# Designing a minibinder against a bacterial cytoplasmic protein

The target, a bacterial cytoplasmic protein: MPDSAESQQIDFTVDKDNLYREESVTDLKVASIRCMTPVKADGSEDPSRSRIYYGSTQLMTPEGPLPIQSQLSATSLQEAMEEFPGAMKKALDQTIDRLKQMQQQEQQQQPQQPKQGGSRIYTPYE

The starting binder: SFERQFNLAKNTALYLLRRAGADESDIESIERQIEEIADSNDLREIFRLIRRLFRDLERVMEKAGVDPVVRELIDTAAQSLASGAIRRLRRQ

This is the structural model for those sequences.
């Protein structure tokens, strides 16, 4: 009989067909690149799957650092280093545009309360 | 690490200014000021350099018509690198 208590708990079973060895590479200045090398269950490299690279950076916001990560199309570290600047700029641009759209929506949803003299600024409390 | 955080803040601020269309000469001036802050070992000098940096950033952002969201991000990056430089010296 299957154990019903185990089926009601969080499943921590390792997926042996989806294992990767993860390495991080940095120049201690701007670059943070993560390499995911596929491995078999015995730890040897799995040549039937491609390496995966992620570039990461962060955008400083008033609410704190916002992590930004982008999967790279590169299949080698050399290609990842070449792709990194463009991928990070694209990811930053997309994030900035989203932040601007969110602020624009908030501004359009806030009622505008006139002051003496017909001000358009709505700040009843500062 | 101080060096990584400082360089990230510097590169972010300069990129945002360039993306907003600030004059290249203004961006170069801001970059030089940030590098002076990184190289200083005198706390009084760093405070003077930080005041100049924020004054000149305000002028550059107004001149380029930087969007308020982007201006806030640039200010945040500049505050981060300034705070980091002060903390580095106070630990020495």
């Amino acid at each position: 009989m299957p154990d019903s208590a185990e089926s009601q708990q969080i499943d921590f079973t390792v997926d042996k067909d989806n294992l990767y060895r993860e390495e991080s590479v940095t120049d201690l200045k701007v670059a943070s690149i993560r390499c995911m090398t596929p491995v078999k269950a015995d730890g040897s490299e799995d040549p039937s799957r491609s390496r995966i690279y992620y570039g990461s950076t962060q955008l400083m916001t008033p609410e704190g650092p916002l992590p930004i990560q982008s999967q790279l199309s590169a299949t080698s570290l050399q290609e990842a280093m070449e792709e990194f600047p463009g991928a990070m700029k694209k990811a930053l641009d997309q994030t900035i545009d989203r932040l601007k759209q969110m602020q624009q929506q908030e501004q359009q949803q806030q009622p505008q309360q006139p002051k003496q003299g017909g001000s358009r600024i709505y700040t009843p409390y500062e | 690490s101080f060096e990584r955080q400082f360089n990230l803040a510097k590169n972010t601020a300069l990129y945002l200014l360039r993306r907003a269309g600030a004059d290249e000469s203004d961006i170069e001036s801001i970059e030089r000021q940030i590098e002076e802050i990184a190289d200083s070992n005198d706390l009084r000098e760093i405070f003077r350099l930080i005041r100049r940096l924020f004054r000149d950033l305000e002028r550059v952002m107004e001149k380029a018509g930087v969007d308020p969201v982007v201006r806030e991000l640039i200010d945040t990056a500049a505050q981060s690198l300034a705070s980091g430089a002060i903390r580095r010296l106070r630990r020495q």

All structures and binding outcomes here come from computation, and none is a measurement.

## Around the target's Met60

What happens with glycine in place of the binder's Ala9 and valine in place of Ala77? Ala9 rests against the target's Met60, and Ala77 just grazes it. The pair is expected to hurt badly. No reliable pose emerges, so we can only infer that glycine loosens helix 1 or that valine crowds the methionine. The starting design remains the parent, our best design so far.

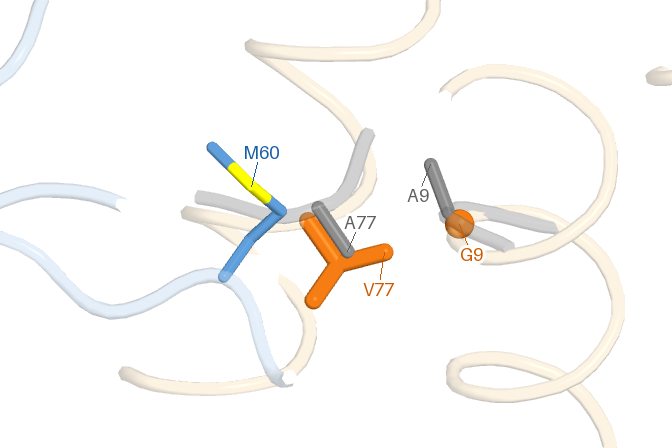
Gly9 and Val77 by the target's Met60, with old side chains gray, new ones orange and target residues blue. Each close-up shows one of several predicted models, with close polar atoms joined by dashes; the text goes by what most predictions agree on, which may be fewer bonds.

## The ends of the interface

What about isoleucine in place of Leu8, arginine in place of Tyr15 and glutamate in place of Arg19? Leu8 touches the target's Gln58 and Met60. Tyr15 meets its Lys89 and hydrogen-bonds to Asp93, while Arg19 forms salt bridges with Asp93 and Asp97. The calculation strongly disfavors this mutant and cannot place it with confidence. Glutamate facing the aspartates is a plausible cause, though nothing isolates it.

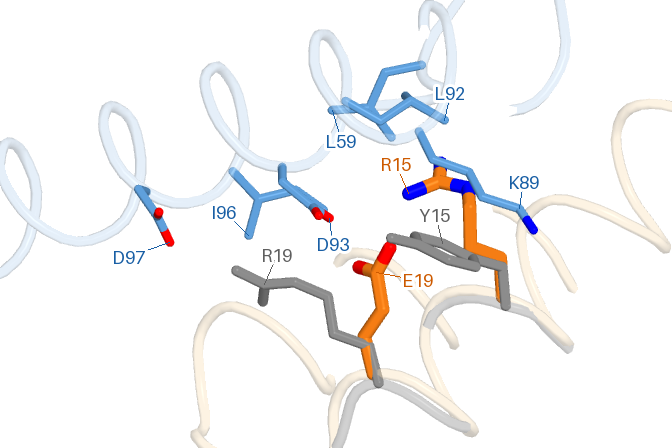
Arg15 and Glu19, laid onto the parent's pose, near the target's Lys89, Asp93 and Asp97.

Does histidine in place of Arg4, with isoleucine in place of Val69, change anything? Arg4 lies against the target's Leu28 and Lys29, and Val69 against its Leu99, Lys100 and Gln103. The mutant is inferior by the score. Its pose is too uncertain to tell us why.

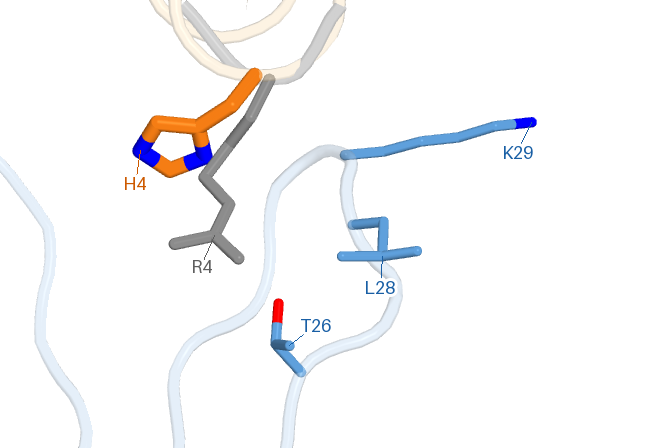
His4, laid onto the parent's pose, near the target's Leu28 and Lys29.

## The target's Gln58 to Pro62 stretch

How does helix 4 take lysine in place of Glu72 and phenylalanine in place of Leu73? Glu72 touches the target's Pro62, and Leu73 its Leu59 and Thr61. Predicted binding is about the same, and the parent stays. Lys72 still meets Pro62, and Phe73 additionally reaches Pro62 and Leu99. Losses elsewhere, including Tyr15's contact with the target's Lys89, may offset the gains.

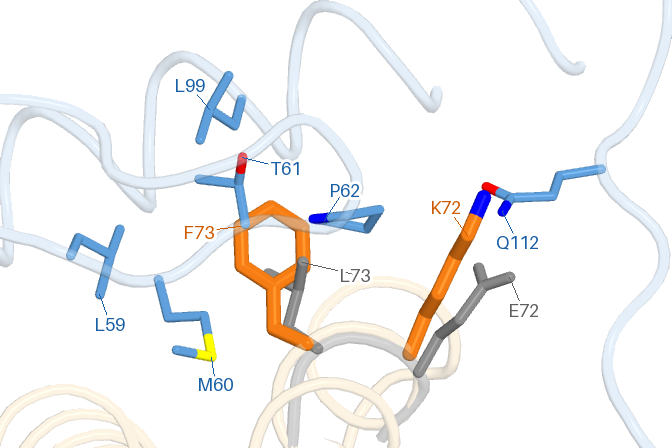
Lys72 and Phe73 near the target's Leu59, Pro62 and Leu99, with the parent laid onto the new pose.

What if helix 1 carries isoleucine in place of Leu8 and asparagine in place of Thr12? Leu8 sits against the target's Gln58 and Met60, while Thr12 only brushes Gln58 and Leu59. This is predicted to improve binding greatly, and the mutant becomes the parent. Ile8 keeps leucine's partners. Asn12 lies against Leu59 and hydrogen-bonds to the backbone of Gln58 and Met60. An amide can both donate and accept hydrogen bonds, which suits the exposed edge of a strand. That is the likely reason, although Ile8 may contribute.

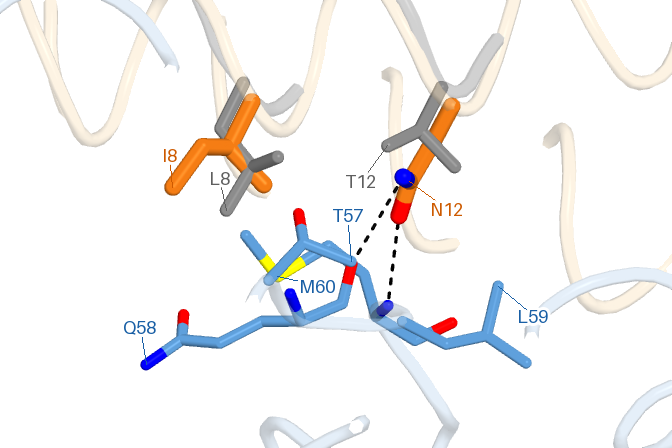
Ile8 and Asn12 beside the target's Gln58, Leu59 and Met60.

How do tryptophan in place of Ile8 and phenylalanine in place of Leu16 fare? Ile8 contacts the target's Gln58 and Met60, and Leu16 its Ile96. They are expected to hurt severely. There is no trustworthy pose, but either ring could be too bulky for its site.

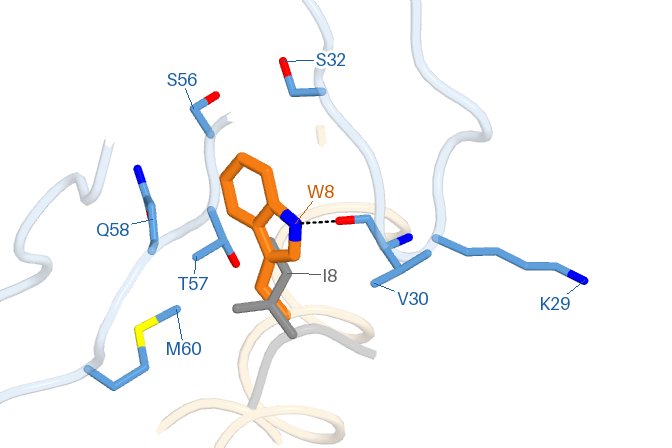
Trp8 near the target's Val30, Gln58 and Met60.

What follows from glutamate in place of Asp67 and alanine in place of Leu73? Asp67, in a binder loop, hardly reaches the target's Lys100, while Leu73 now nestles against its Leu59, Thr61 and Leu99. The mutant is far inferior by the score. Glu67 gains a salt bridge with Lys100, but Ala73 only skims Leu59 and Met60. An exposed ion pair probably cannot repay the lost hydrophobic packing.

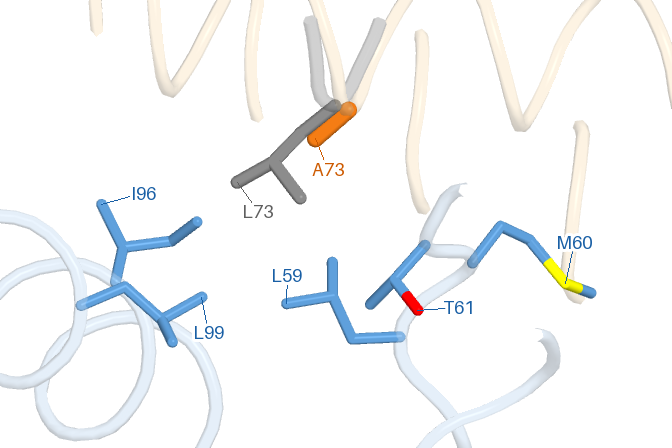
Ala73 near the target's Leu59, Thr61 and Leu99.

And valine in place of Ala9, arginine in place of Glu72 and tyrosine in place of Leu73? The old residues touch the target's Met60, its Pro62 and the patch around its Leu59, respectively. The calculation disfavors the combination. Val9 keeps Met60, Arg72 leaves Pro62, and Tyr73 extends to Pro62 and Ile96. The pose shifts, taking the binder's Ile8 off Gln58 and Met60, so the added bulk may displace helix 1.

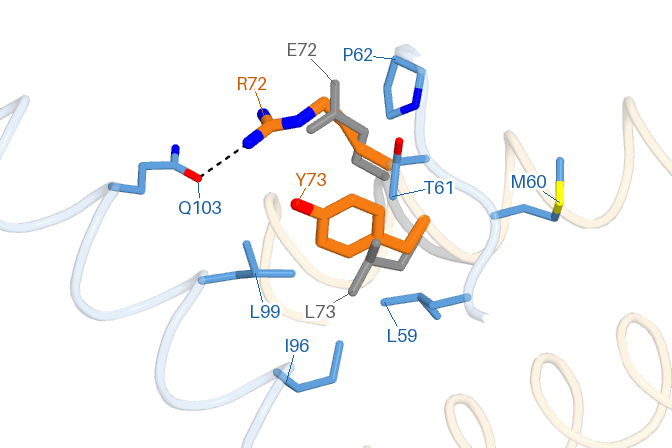
Arg72 and Tyr73 near the target's Leu59, Pro62, Ile96 and Gln103.

## Along the target's helix

What do isoleucine in place of Leu16, histidine in place of Arg19 and glutamate in place of Asp67 do? Leu16 and Arg19 touch the target's Ile96, Arg19 also pairs with its Asp93 and Asp97, and Asp67 grazes its Lys100. The mutant is predicted to impair binding sharply. Ile16 keeps Ile96 and Glu67 pairs with Lys100, but His19 reaches only Asp93, with a hydrogen bond. Losing arginine's reach and charge may matter, though the other replacements could share the cost.

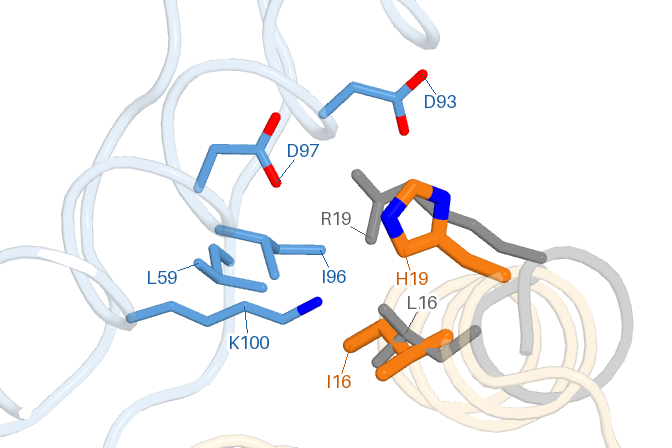
Ile16 and His19 near the target's Asp93, Ile96 and Asp97.

What of tryptophan in place of Ala9 and methionine in place of Tyr15? Ala9 meets the target's Met60, while Tyr15 touches its Lys89 and hydrogen-bonds to Asp93. This mutant is heavily disfavored by the calculation. Trp9 stays on Met60, Met15 touches only Leu92, and the binder's Leu16 loses Ile96. Both the missing hydrogen bond and tryptophan's size are suspects.

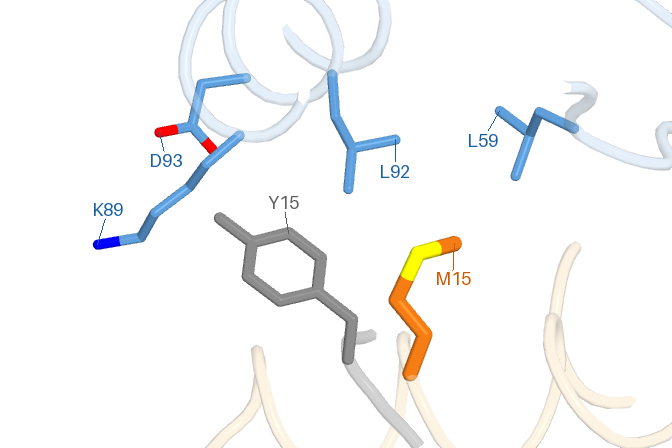
Met15 near the target's Lys89, Leu92 and Asp93.

Where do tyrosine in place of Asn7, alanine in place of Asn11 and histidine in place of Tyr15 take us? Both asparagines skim the target's Val30, Asn7 also skims its Lys29, and Tyr15 engages Lys89 and Asp93. The replacements are expected to help, and all pass into the new parent. Tyr7 rests on Lys29, and Ala11 makes no lasting contact. His15 keeps Lys89 and the hydrogen bond to Asp93 while adding Leu92. Better packing, or alanine's preference for helices, could explain the gain.

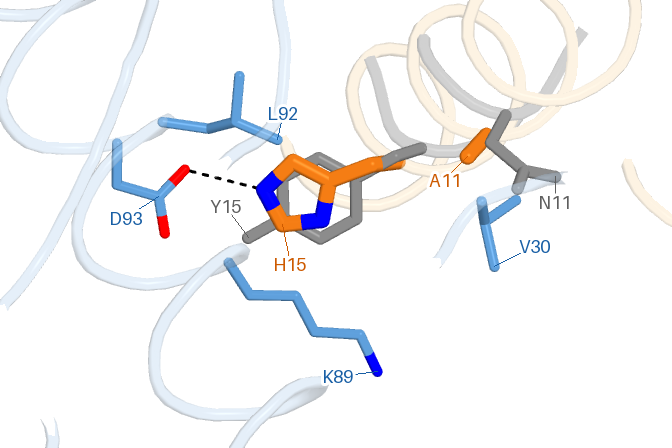
Ala11 and His15 near the target's Val30, Lys89, Leu92 and Asp93.

What comes of tyrosine in place of Arg19, alanine in place of Glu28 and phenylalanine in place of Val69? Arg19 pairs with the target's aspartates but lies near the like-charged Lys100. Glu28, on helix 2, has no steady partner, and Val69 touches Lys100 and Gln103. By the score this is about a tie, so the parent stays. Tyr19 keeps Ile96 and hydrogen-bonds to Asp97, Ala28 remains unengaged, and Phe69 adds Leu99. These contacts may compensate for the lost salt bridges.

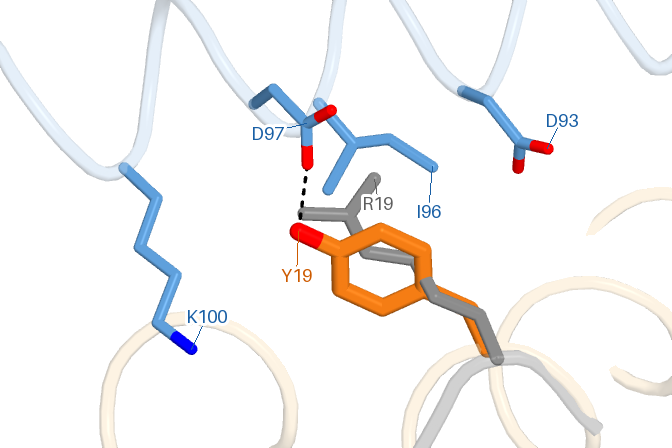
Tyr19 near the target's Ile96 and Asp97, with the parent laid onto the new pose.

What if tyrosine in place of Arg19 and phenylalanine in place of Val69 come instead with alanine in place of Thr76, which touches the target's Met60 and Thr61? Again little change is predicted, and nothing is carried forward. Tyr19 bonds to Asp97 as before, Phe69 reaches Leu99, and Ala76 adds Pro62. In both mutants the binder's Leu73 loses the target's Leu59, perhaps cancelling any gain.

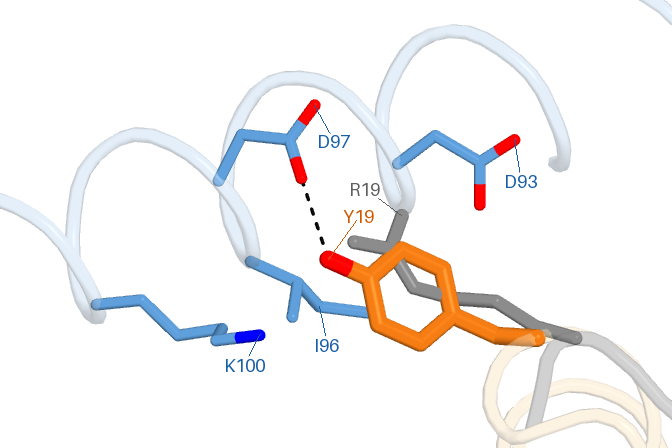
Tyr19 near the target's Asp93, Ile96 and Asp97.

## The target's Leu59, Met60 and Lys29

What is the effect of isoleucine in place of Leu73 and glycine in place of Ala77? Leu73 spans the target's Leu59, Thr61 and Leu99, and Ala77 brushes its Met60. The pair is predicted to impair binding. Ile73 retains only Leu59, Gly77 still just brushes Met60, and the binder's Asn12 loses its bond to Met60's backbone. Isoleucine's shape may fit poorly, or glycine may weaken helix 4.

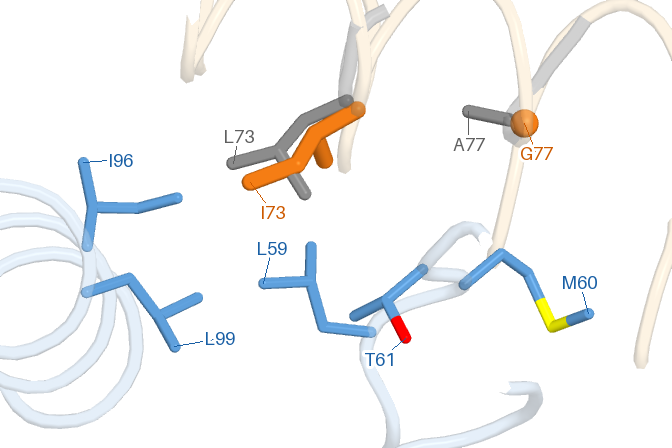
Ile73 and Gly77 near the target's Leu59, Met60, Thr61 and Leu99.

How about tryptophan in place of Arg4 and arginine in place of His15? Arg4 touches the target's Leu28 and Lys29, bonding to the latter's backbone, and His15 engages its Lys89, Leu92 and Asp93. The score ranks the mutant far below the parent. Trp4 adds a backbone hydrogen bond to Leu28, but Arg15 keeps only Leu92. As with methionine at this position, losing the Asp93 bond may be costly.

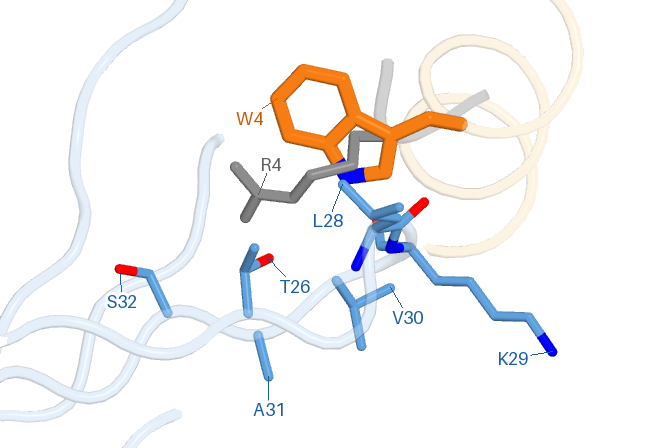
Trp4 near the target's Leu28 and Lys29.

What results from methionine in place of Ala9, glycine in place of Glu72 and alanine in place of Thr76? Ala9 and Thr76 touch the target's Met60, Thr76 also its Thr61, and Glu72 its Pro62. The mutant is expected to hurt binding. Met9 adds Gln58 while the binder's Ile8 loses Gln58 and Met60, suggesting competition for space. Ala76 gains Pro62, but Gly72 nearly leaves it and may loosen the helix.

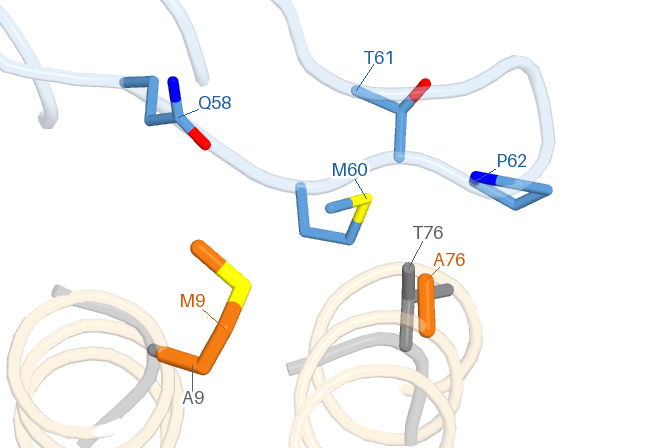
Met9 and Ala76 near the target's Gln58, Met60 and Pro62.

## What the target asks of a binder

The best design carries Tyr7, Ile8, Ala11, Asn12 and His15. Its modelled interface is confident, and its predicted binding is far better than the start's.

Its sequence: SFERQFYIAKANALHLLRRAGADESDIESIERQIEEIADSNDLREIFRLIRRLFRDLERVMEKAGVDPVVRELIDTAAQSLASGAIRRLRRQ

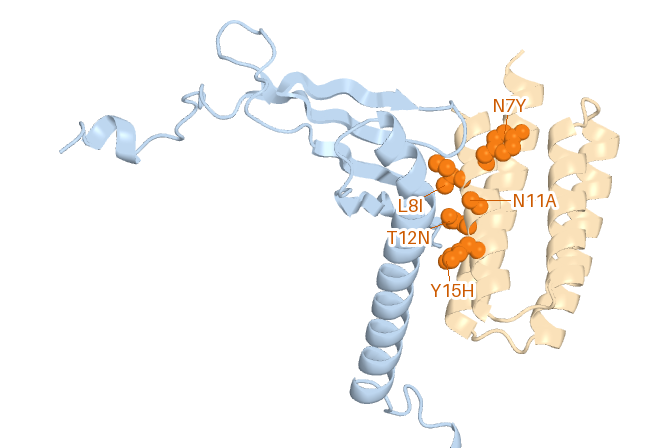
The final complex, with the target pale blue, the binder pale orange and side chains changed from the start as orange spheres.

Because the replacements came in groups, lessons about single positions are inferences. The predictions favor asparagine at binder position 12, bonding to the target's Gln58 and Met60 backbone, with isoleucine at 8 and a small alanine at 9. Leucines at 16 and 73 supply hydrophobic packing against the target's Ile96, Leu59 and Leu99, and phenylalanine appears tolerable at 73.

Along the target's helix, they favor a hydrogen-bonding ring such as histidine at 15 for Asp93. Position 19 suits a side chain that reaches both Ile96 and Asp97, either arginine or, alongside Phe69, tyrosine. Arg4 and Tyr7 cover the target's Lys29.

The calculations argue against tryptophan at 8, enlarging Ala9, shrinking Leu73, glycine in the contacting helices and negative charge facing the aspartates. A new contact is no assurance of better predicted binding when existing ones are lost.